Engineer: What surface does this minibinder cover? The target is a thioesterase domain-containing protein from an unclassified Clostridium.

Target sequence: MEFERGINYYELDGMNVVHHSNYIRYMEEARIYLLDKMGLPYKKIEDNGIMIPVLEVNYKYKYPAKFGDIIVVKVDISEFDGIKLGMKYEIRNKETGKVLGIGETKHCFTNSNMRPISLKKVNKEFYDIFEKYAK

Starting binder: GTYESSKTLSDGSVVTGYYFVDENYLVVWDESKEGIREYVFKFDPETGILRYDGKPISKELADAAYELFIENMKKAGLDPDKLKKLEVPQN

Predicted starting complex, target first:
Amino acid sequence: MEFERGINYYELDGMNVVHHSNYIRYMEEARIYLLDKMGLPYKKIEDNGIMIPVLEVNYKYKYPAKFGDIIVVKVDISEFDGIKLGMKYEIRNKETGKVLGIGETKHCFTNSNMRPISLKKVNKEFYDIFEKYAK
Amino acid sequence: GTYESSKTLSDGSVVTGYYFVDENYLVVWDESKEGIREYVFKFDPETGILRYDGKPISKELADAAYELFIENMKKAGLDPDKLKKLEVPQN
Repeated sequence: MEFERGINYYELDGMNVVHHSNYIRYMEEARIYLLDKMGLPYKKIEDNGIMIPVLEVNYKYKYPAKFGDIIVVKVDISEFDGIKLGMKYEIRNKETGKVLGIGETKHCFTNSNMRPISLKKVNKEFYDIFEKYAK
Repeated sequence: GTYESSKTLSDGSVVTGYYFVDENYLVVWDESKEGIREYVFKFDPETGILRYDGKPISKELADAAYELFIENMKKAGLDPDKLKKLEVPQN
């Protein structure tokens, strides 16, 4: 799944490149986009008493983005079994095709009290949708 | 089913082990002042191996996970002797 966005001026650091922290936000935007496209926006999941906390974020910086760039974030489910959820990301410059970075996020499923659950046991419909997009 | 048990570690932190029988997972949930830490162990009922392949864990946490799994197996009405070994990757 691919998500596109432009770089905003306020996202820059003192070196006039995207501040390193914003790449984590771009991965989040892409994850939200993927879930929306799956028909499982976060709001729908949360309205059903399910949370998907971020437990780990990994990102390797390869090349900076700057103001005026359009980035493409490729996001895919890399791991899913109803207990664990993993996502992988590749961020590239749309115009040049240059890879800007590679990322990974790790999640679990919880109830609204932040206690681990089995998605398959709690909501089979959501489990089946995630399983479909994890292939 | 799902079965849970808890243990207090030497630093005073409480860890809770959630055994998801159908998925063959033990999820160890550690709530400390530094945040929530999750450790996922996969059980193979045919070999009796409980396996952890995540970020490094202390021997104390590994021992706690082993004990929590045994306790949860008993709660589930399963034979705890089915657990043969805990495998943790070397650094």

Analyst: It lays a sheet across the target's strand residues L55, K84 and C108 and the neighboring loops, which carry D81, I83, T110 and the stretch from M114 to S118. The patch mixes nonpolar side chains with charged ones. All structures and binding effects here are a model's predictions, presumably sensible but not measured.

Engineer: With the starting binder as the baseline, what does V40I do?

Analyst: It is predicted to leave binding about the same, so the baseline stays. Valine and isoleucine on the binder's fourth strand both rest against target K84. A salt bridge appears between binder E31 and target R115, with no evident benefit.

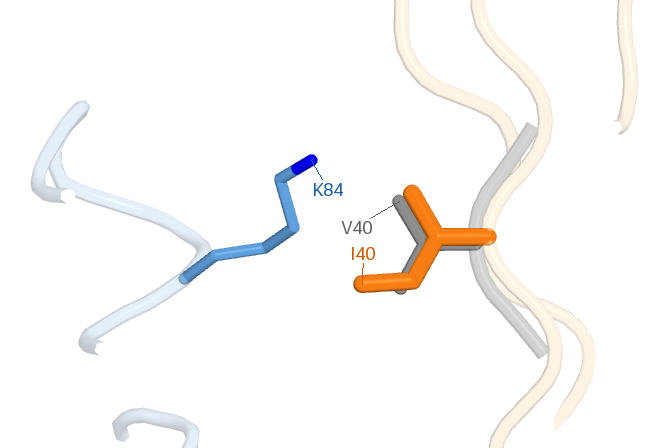
V40I beside target K84, with the old side chain gray, the new one orange and target residues blue. Here and below, any dashes link polar atoms that lie close in one sampled model; the text follows the consensus of the predictions, so the two can differ.

Engineer: And V40R?

Analyst: The calculation disfavors it, and the mutant has no reliable placement on the target. Arginine would put a positive charge beside target K84, which plausibly suits a neutral neighbor better.

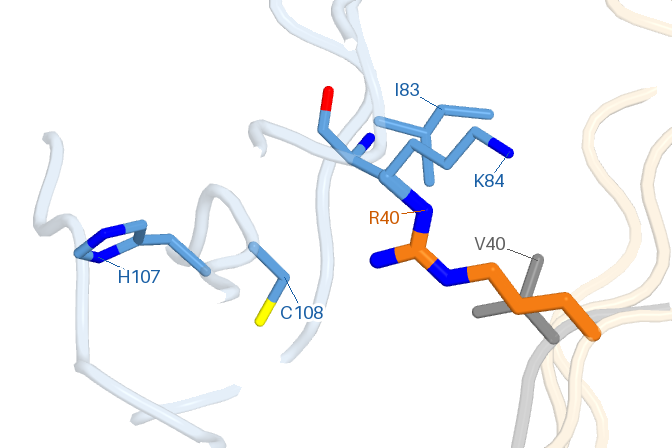
V40R with target I83, K84, H107 and C108.

Engineer: What about F20Y/V27T?

Analyst: This mutant is predicted to bind worse. Binder F20, on the second strand, lies against target I83, P116, I117 and S118, while V27, on the third, meets P116. Both mutations bring a hydroxyl to a largely nonpolar patch, but the pose becomes uncertain and neither can be singled out.

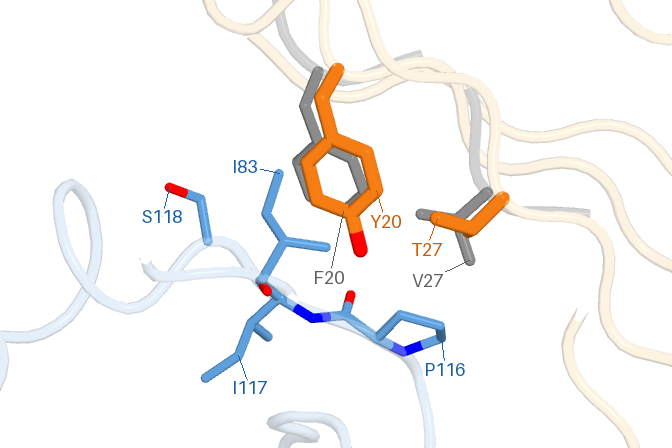
F20Y/V27T with target I83, P116, I117 and S118.

Engineer: How does E23D/W29R fare?

Analyst: It is predicted to boost binding greatly and becomes the baseline. In a binder loop, D23 keeps the contact with target I83 but loses the hydrogen bond to S118. On the third strand, W29 covers target C108, T110, M114 and P116; arginine gives up that packing, keeps a hydrogen bond to the M114 backbone and adds one to the N113 backbone.

Elsewhere, binder E38 reaches target P116, and binder D53 gains a salt bridge to target K84 and a backbone hydrogen bond to K106. The binder may be seating better overall, though the credit belongs to the pair.

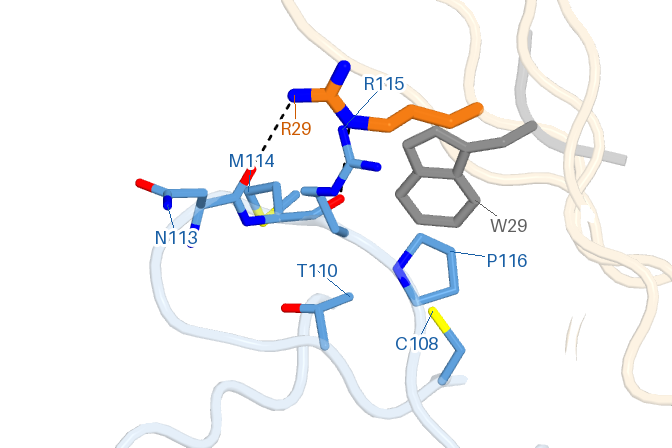
W29R with target C108, T110, N113, M114, R115 and P116.

Engineer: What happens with D22L/R29E/E38D?

Analyst: The calculation strongly disfavors it, and no trustworthy pose emerges. Leucine cannot make binder D22's salt bridge to target K121, and glutamate cannot donate R29's hydrogen bonds to the target backbone. Aspartate also shortens E38, which touches target L55, C108 and P116. Any of these could matter.

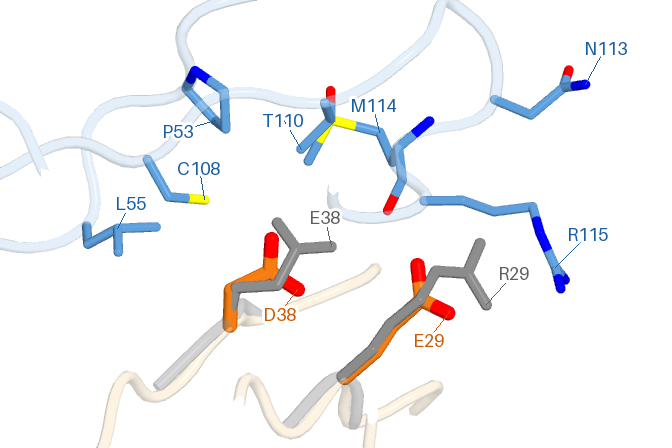
E38D and R29E, laid onto the earlier design's pose, near target L55, C108, N113 and M114.

Engineer: And Y25H?

Analyst: It is predicted to bind much worse. On the binder's third strand, tyrosine hydrogen-bonds to target D81 and lies against D81, I83 and K84. Histidine keeps all but the K84 contact, and binder D23 gains a hydrogen bond to target S118. Such modest changes do not readily explain so large a drop.

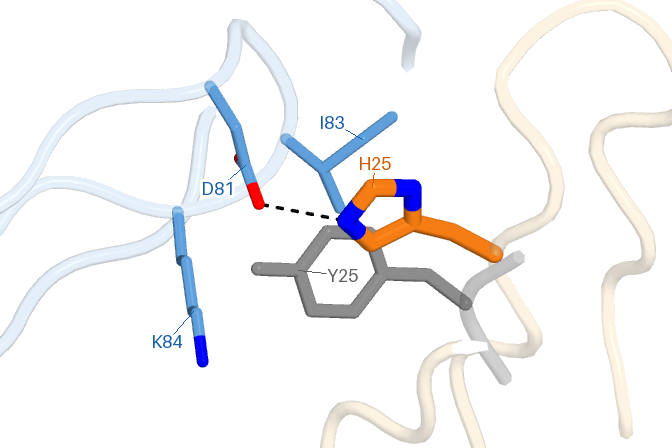
Y25H with target D81, I83 and K84.

Engineer: What does E38D do by itself?

Analyst: It is predicted to weaken binding sharply, leaving the pose unresolved. Glutamate on the binder's fourth strand stretches across target L55, C108 and P116. With one methylene fewer, aspartate probably offers too little nonpolar surface and holds its charge too close to that patch.

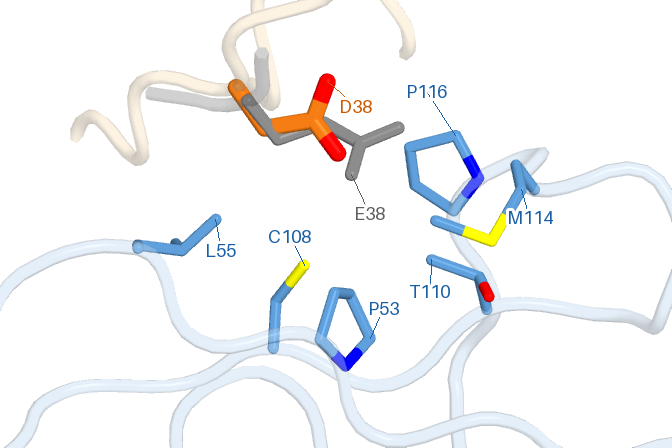
E38D with target P53, L55, C108, T110, M114 and P116.

Engineer: How about Y25F?

Analyst: This mutant is heavily disfavored by the calculation and cannot be placed with confidence. Phenylalanine keeps the ring but lacks the hydroxyl that bonds to target D81, which suggests that the acid needs a hydrogen-bond donor here.

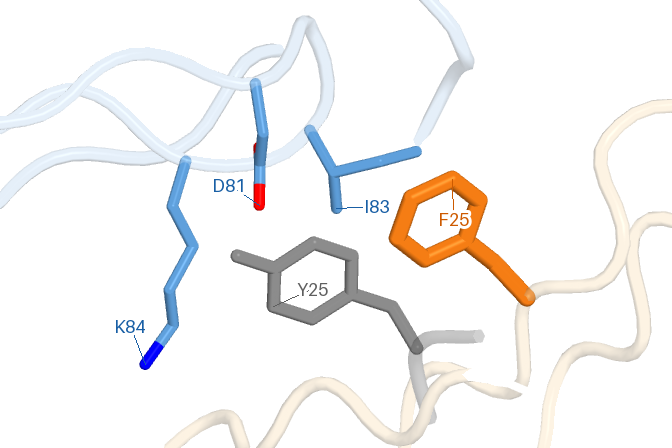
Y25F with target D81, I83 and K84.

Engineer: And V27I/I36G?

Analyst: The pair is predicted to diminish binding greatly. Binder I27 adds target I83 to its P116 contact, but glycine on the fourth strand gives up I36's contact with target M114 and only grazes V54 and L55. Binder R29 now leans on M114, and D22 and D23 gain contacts, yet the R29 bond to target N113, the E38 contact with P116 and the D53 bond to K106 all go. Glycine may loosen the strand, although its effect is not isolated.

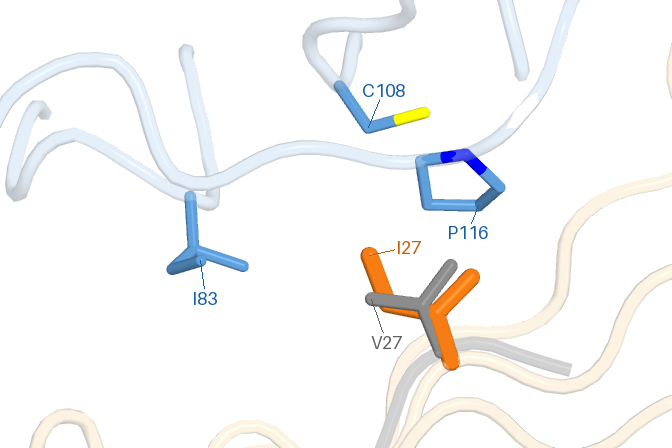
V27I with target I83, C108 and P116.

Engineer: What comes of T8I/N24D/Y25H?

Analyst: It is predicted to bind better, and all three mutations enter the baseline. Binder H25 bonds to target D81 and touches I83, losing tyrosine's packing against D81 and K84. Binder D22 settles against target K121, and D23 bonds to S118.

Positions 8 and 24, on the binder's first and third strands, have no consistent target contact before or after. Since Y25H alone is strongly disfavored, one or both must change the picture, perhaps through the binder's own shape. The contacts do not show how.

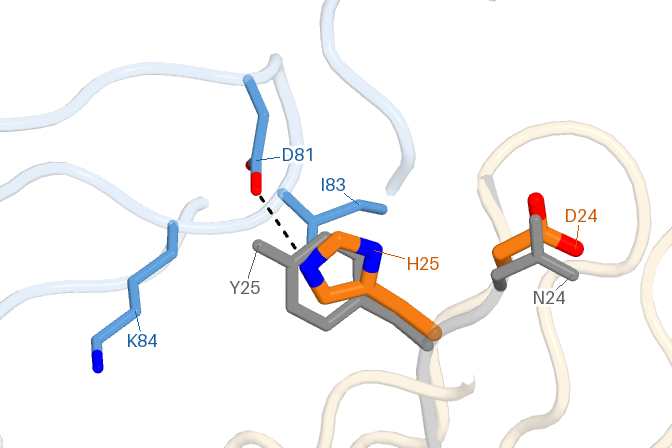
Y25H and N24D with target D81, I83 and K84.

Engineer: What about G1M/F20I?

Analyst: Binding is predicted to weaken greatly, with no dependable pose. G1, at the binder's tip, only brushes target K121, whereas F20 spans I83 and P116 through S118. Losing that ring is the likelier cause, but the methionine could contribute.

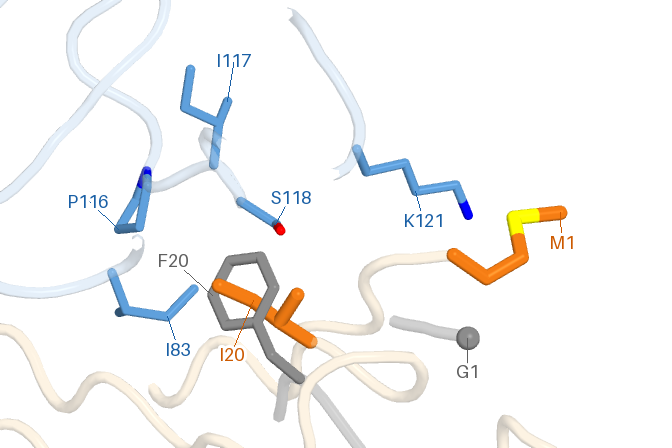
F20I and G1M with target I83, P116, I117, S118 and K121.

Engineer: And F20W/I36L/D53E?

Analyst: The calculation disfavors it strongly, and the placement is uncertain. Each mutation keeps the chemistry but alters the shape: a larger ring by target I83 and P116, different branching by M114, and a longer acid in the binder loop that pairs with target K84 and K106. At least one of these sites seems to need a close fit.

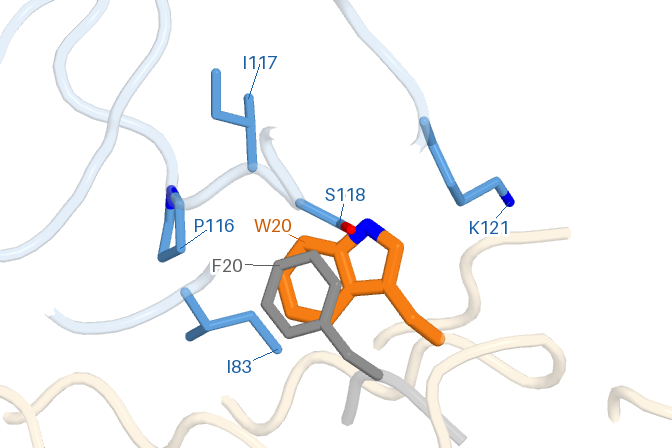
F20W with target I83, P116, I117, S118 and K121.

Engineer: How does Y18M/H25F/D53E turn out?

Analyst: It is predicted to bind far worse, again without a credible pose. The binder's second strand loses the Y18 ring that lies against target R115 and P116, position 25 loses its donor to target D81, and the acid at 53 lengthens. That agrees with Y25F, though the blame cannot be divided.

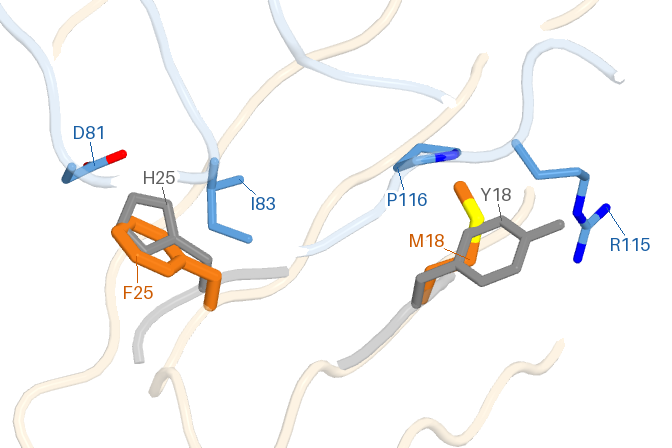
H25F and Y18M with target D81, I83, R115 and P116.

Engineer: What does E4W/D23Y/E38W do?

Analyst: It is predicted to diminish binding. Binder W38 spreads over target P53, L55, C108, T110 and M114 and bonds to the M114 backbone, while Y23 keeps the I83 contact and S118 bond. However, W4 on the first strand forfeits the salt bridge to target R115. Binder D53 also loses its bridge to target K84, and D22 its packing against K121. Those losses may outweigh the added coverage.

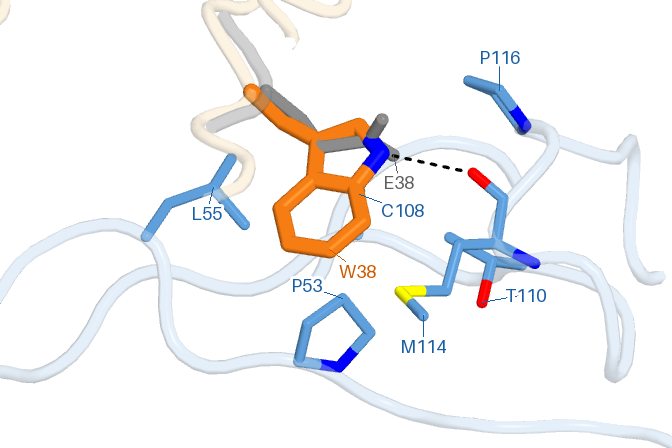
E38W with target P53, L55, C108, T110, M114 and P116.

Engineer: And E38F?

Analyst: The calculation favors it, and it becomes the baseline. In the preceding baseline, glutamate touches only target C108 and P116; phenylalanine also covers P53, L55, T110 and M114. An uncharged ring appears to suit this mostly nonpolar surface. Binder K55 gains a hydrogen bond to target N58, while binder R29 loses its bond to target N113.

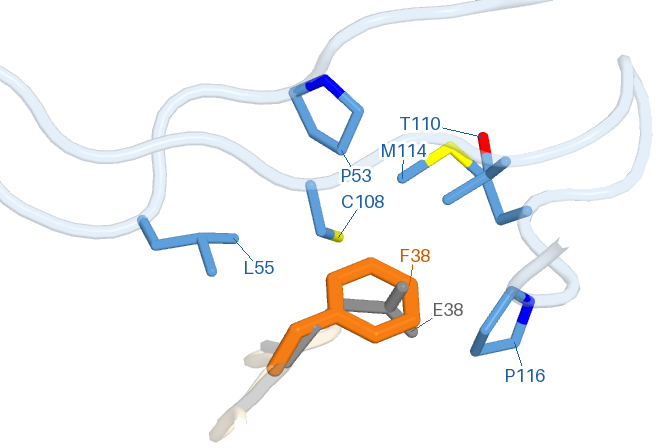
E38F with target P53, L55, C108, T110, M114 and P116.

Engineer: What about H25Y/F38Q?

Analyst: This mutant is predicted to bind worse. Binder Y25 keeps the bond to target D81 and packs against it too. Q38 bonds to the target M114 backbone but loses the packing with P53, T110 and M114. Binder R29 regains target N113 and touches P116, while D23 loses its links to target S118 and K121. Reduced coverage at 38 is a plausible cause, though the tyrosine may share in it.

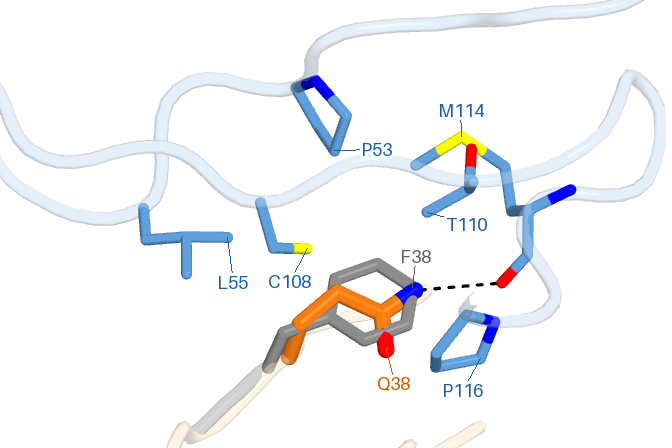
F38Q with target P53, L55, C108, T110, M114 and P116.

Engineer: How does F20Y do alone?

Analyst: It is predicted to weaken binding. Tyrosine keeps phenylalanine's contacts and adds hydrogen bonds to the backbone of target P116 and I117, so the contacts alone do not explain the loss. Burying a hydroxyl may cost more than those bonds repay.

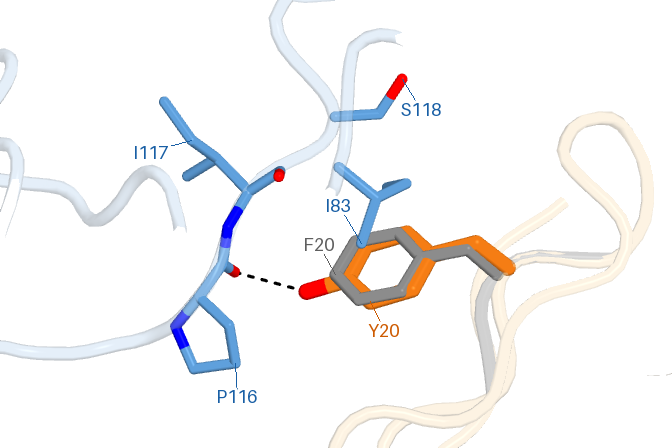
F20Y with target I83, P116, I117 and S118.

Engineer: And F20I alone?

Analyst: It is disfavored by the calculation. Isoleucine keeps the contact with target I83 but loses P116, I117 and S118. A nonpolar side chain seems insufficient without the ring's reach.

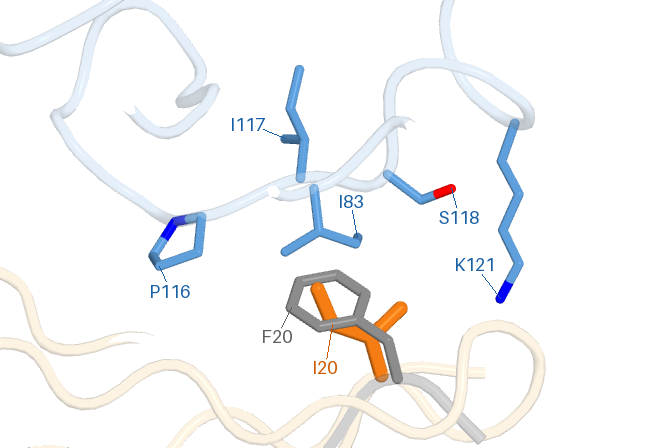
F20I with target I83, P116, I117, S118 and K121.

Engineer: What does G1Y do?

Analyst: It is predicted to diminish binding. Glycine and tyrosine alike merely skim target K121, so the contacts give no reason for the change.

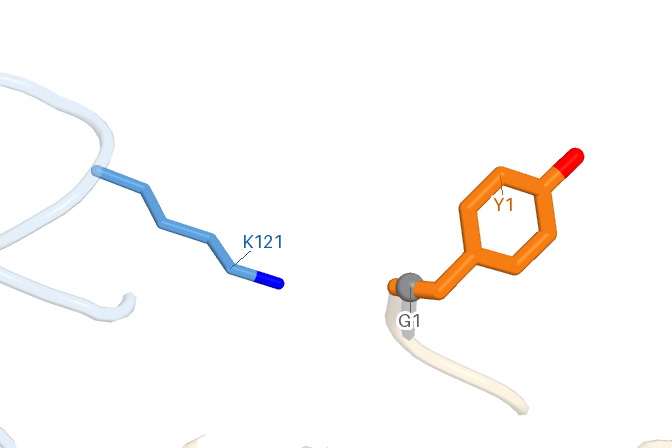
G1Y beside target K121.

Engineer: Which design comes out best overall?

Analyst: The one carrying T8I/E23D/N24D/Y25H/W29R/E38F. It is predicted to bind far better than the starting binder, with a confidently modelled interface.

Final binder: GTYESSKILSDGSVVTGYYFVDDDHLVVRDESKEGIRFYVFKFDPETGILRYDGKPISKELADAAYELFIENMKKAGLDPDKLKKLEVPQN

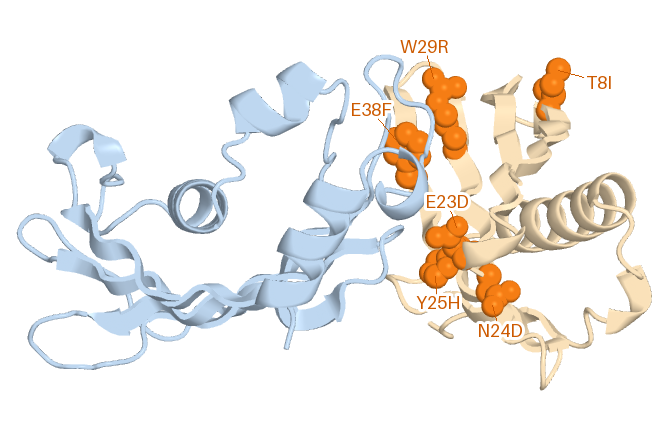
The final complex, with the target pale blue, the binder pale orange and side chains that differ from the start as orange spheres.

Engineer: So what does this target want from a binder?

Analyst: The predictions favor a nonpolar center with phenylalanine at binder positions 20 and 38. F20 covers target I83 and P116 through S118, while F38 covers the patch around target L55, C108 and M114. Binder Y18 and V27 flank target P116, and valine or isoleucine at 40 suits target K84.

Around that center, they favor matched polar partners: a donor at binder 25 for target D81, and binder R29, which arrives together with D23, for the target M114 backbone. The favored design also sets binder acids against the target's positive charges, with E4 at R115, D22 and D23 at K121, and D53 at K84 and K106. Binder K55 adds hydrogen bonds along target E56 to N58.

The predictions argue against arginine at binder 40, aspartate at 38, phenylalanine at 25, tyrosine or isoleucine at 20, and tyrosine at 1. Histidine at 25 is favored only in company with T8I/N24D, so it should not be borrowed alone.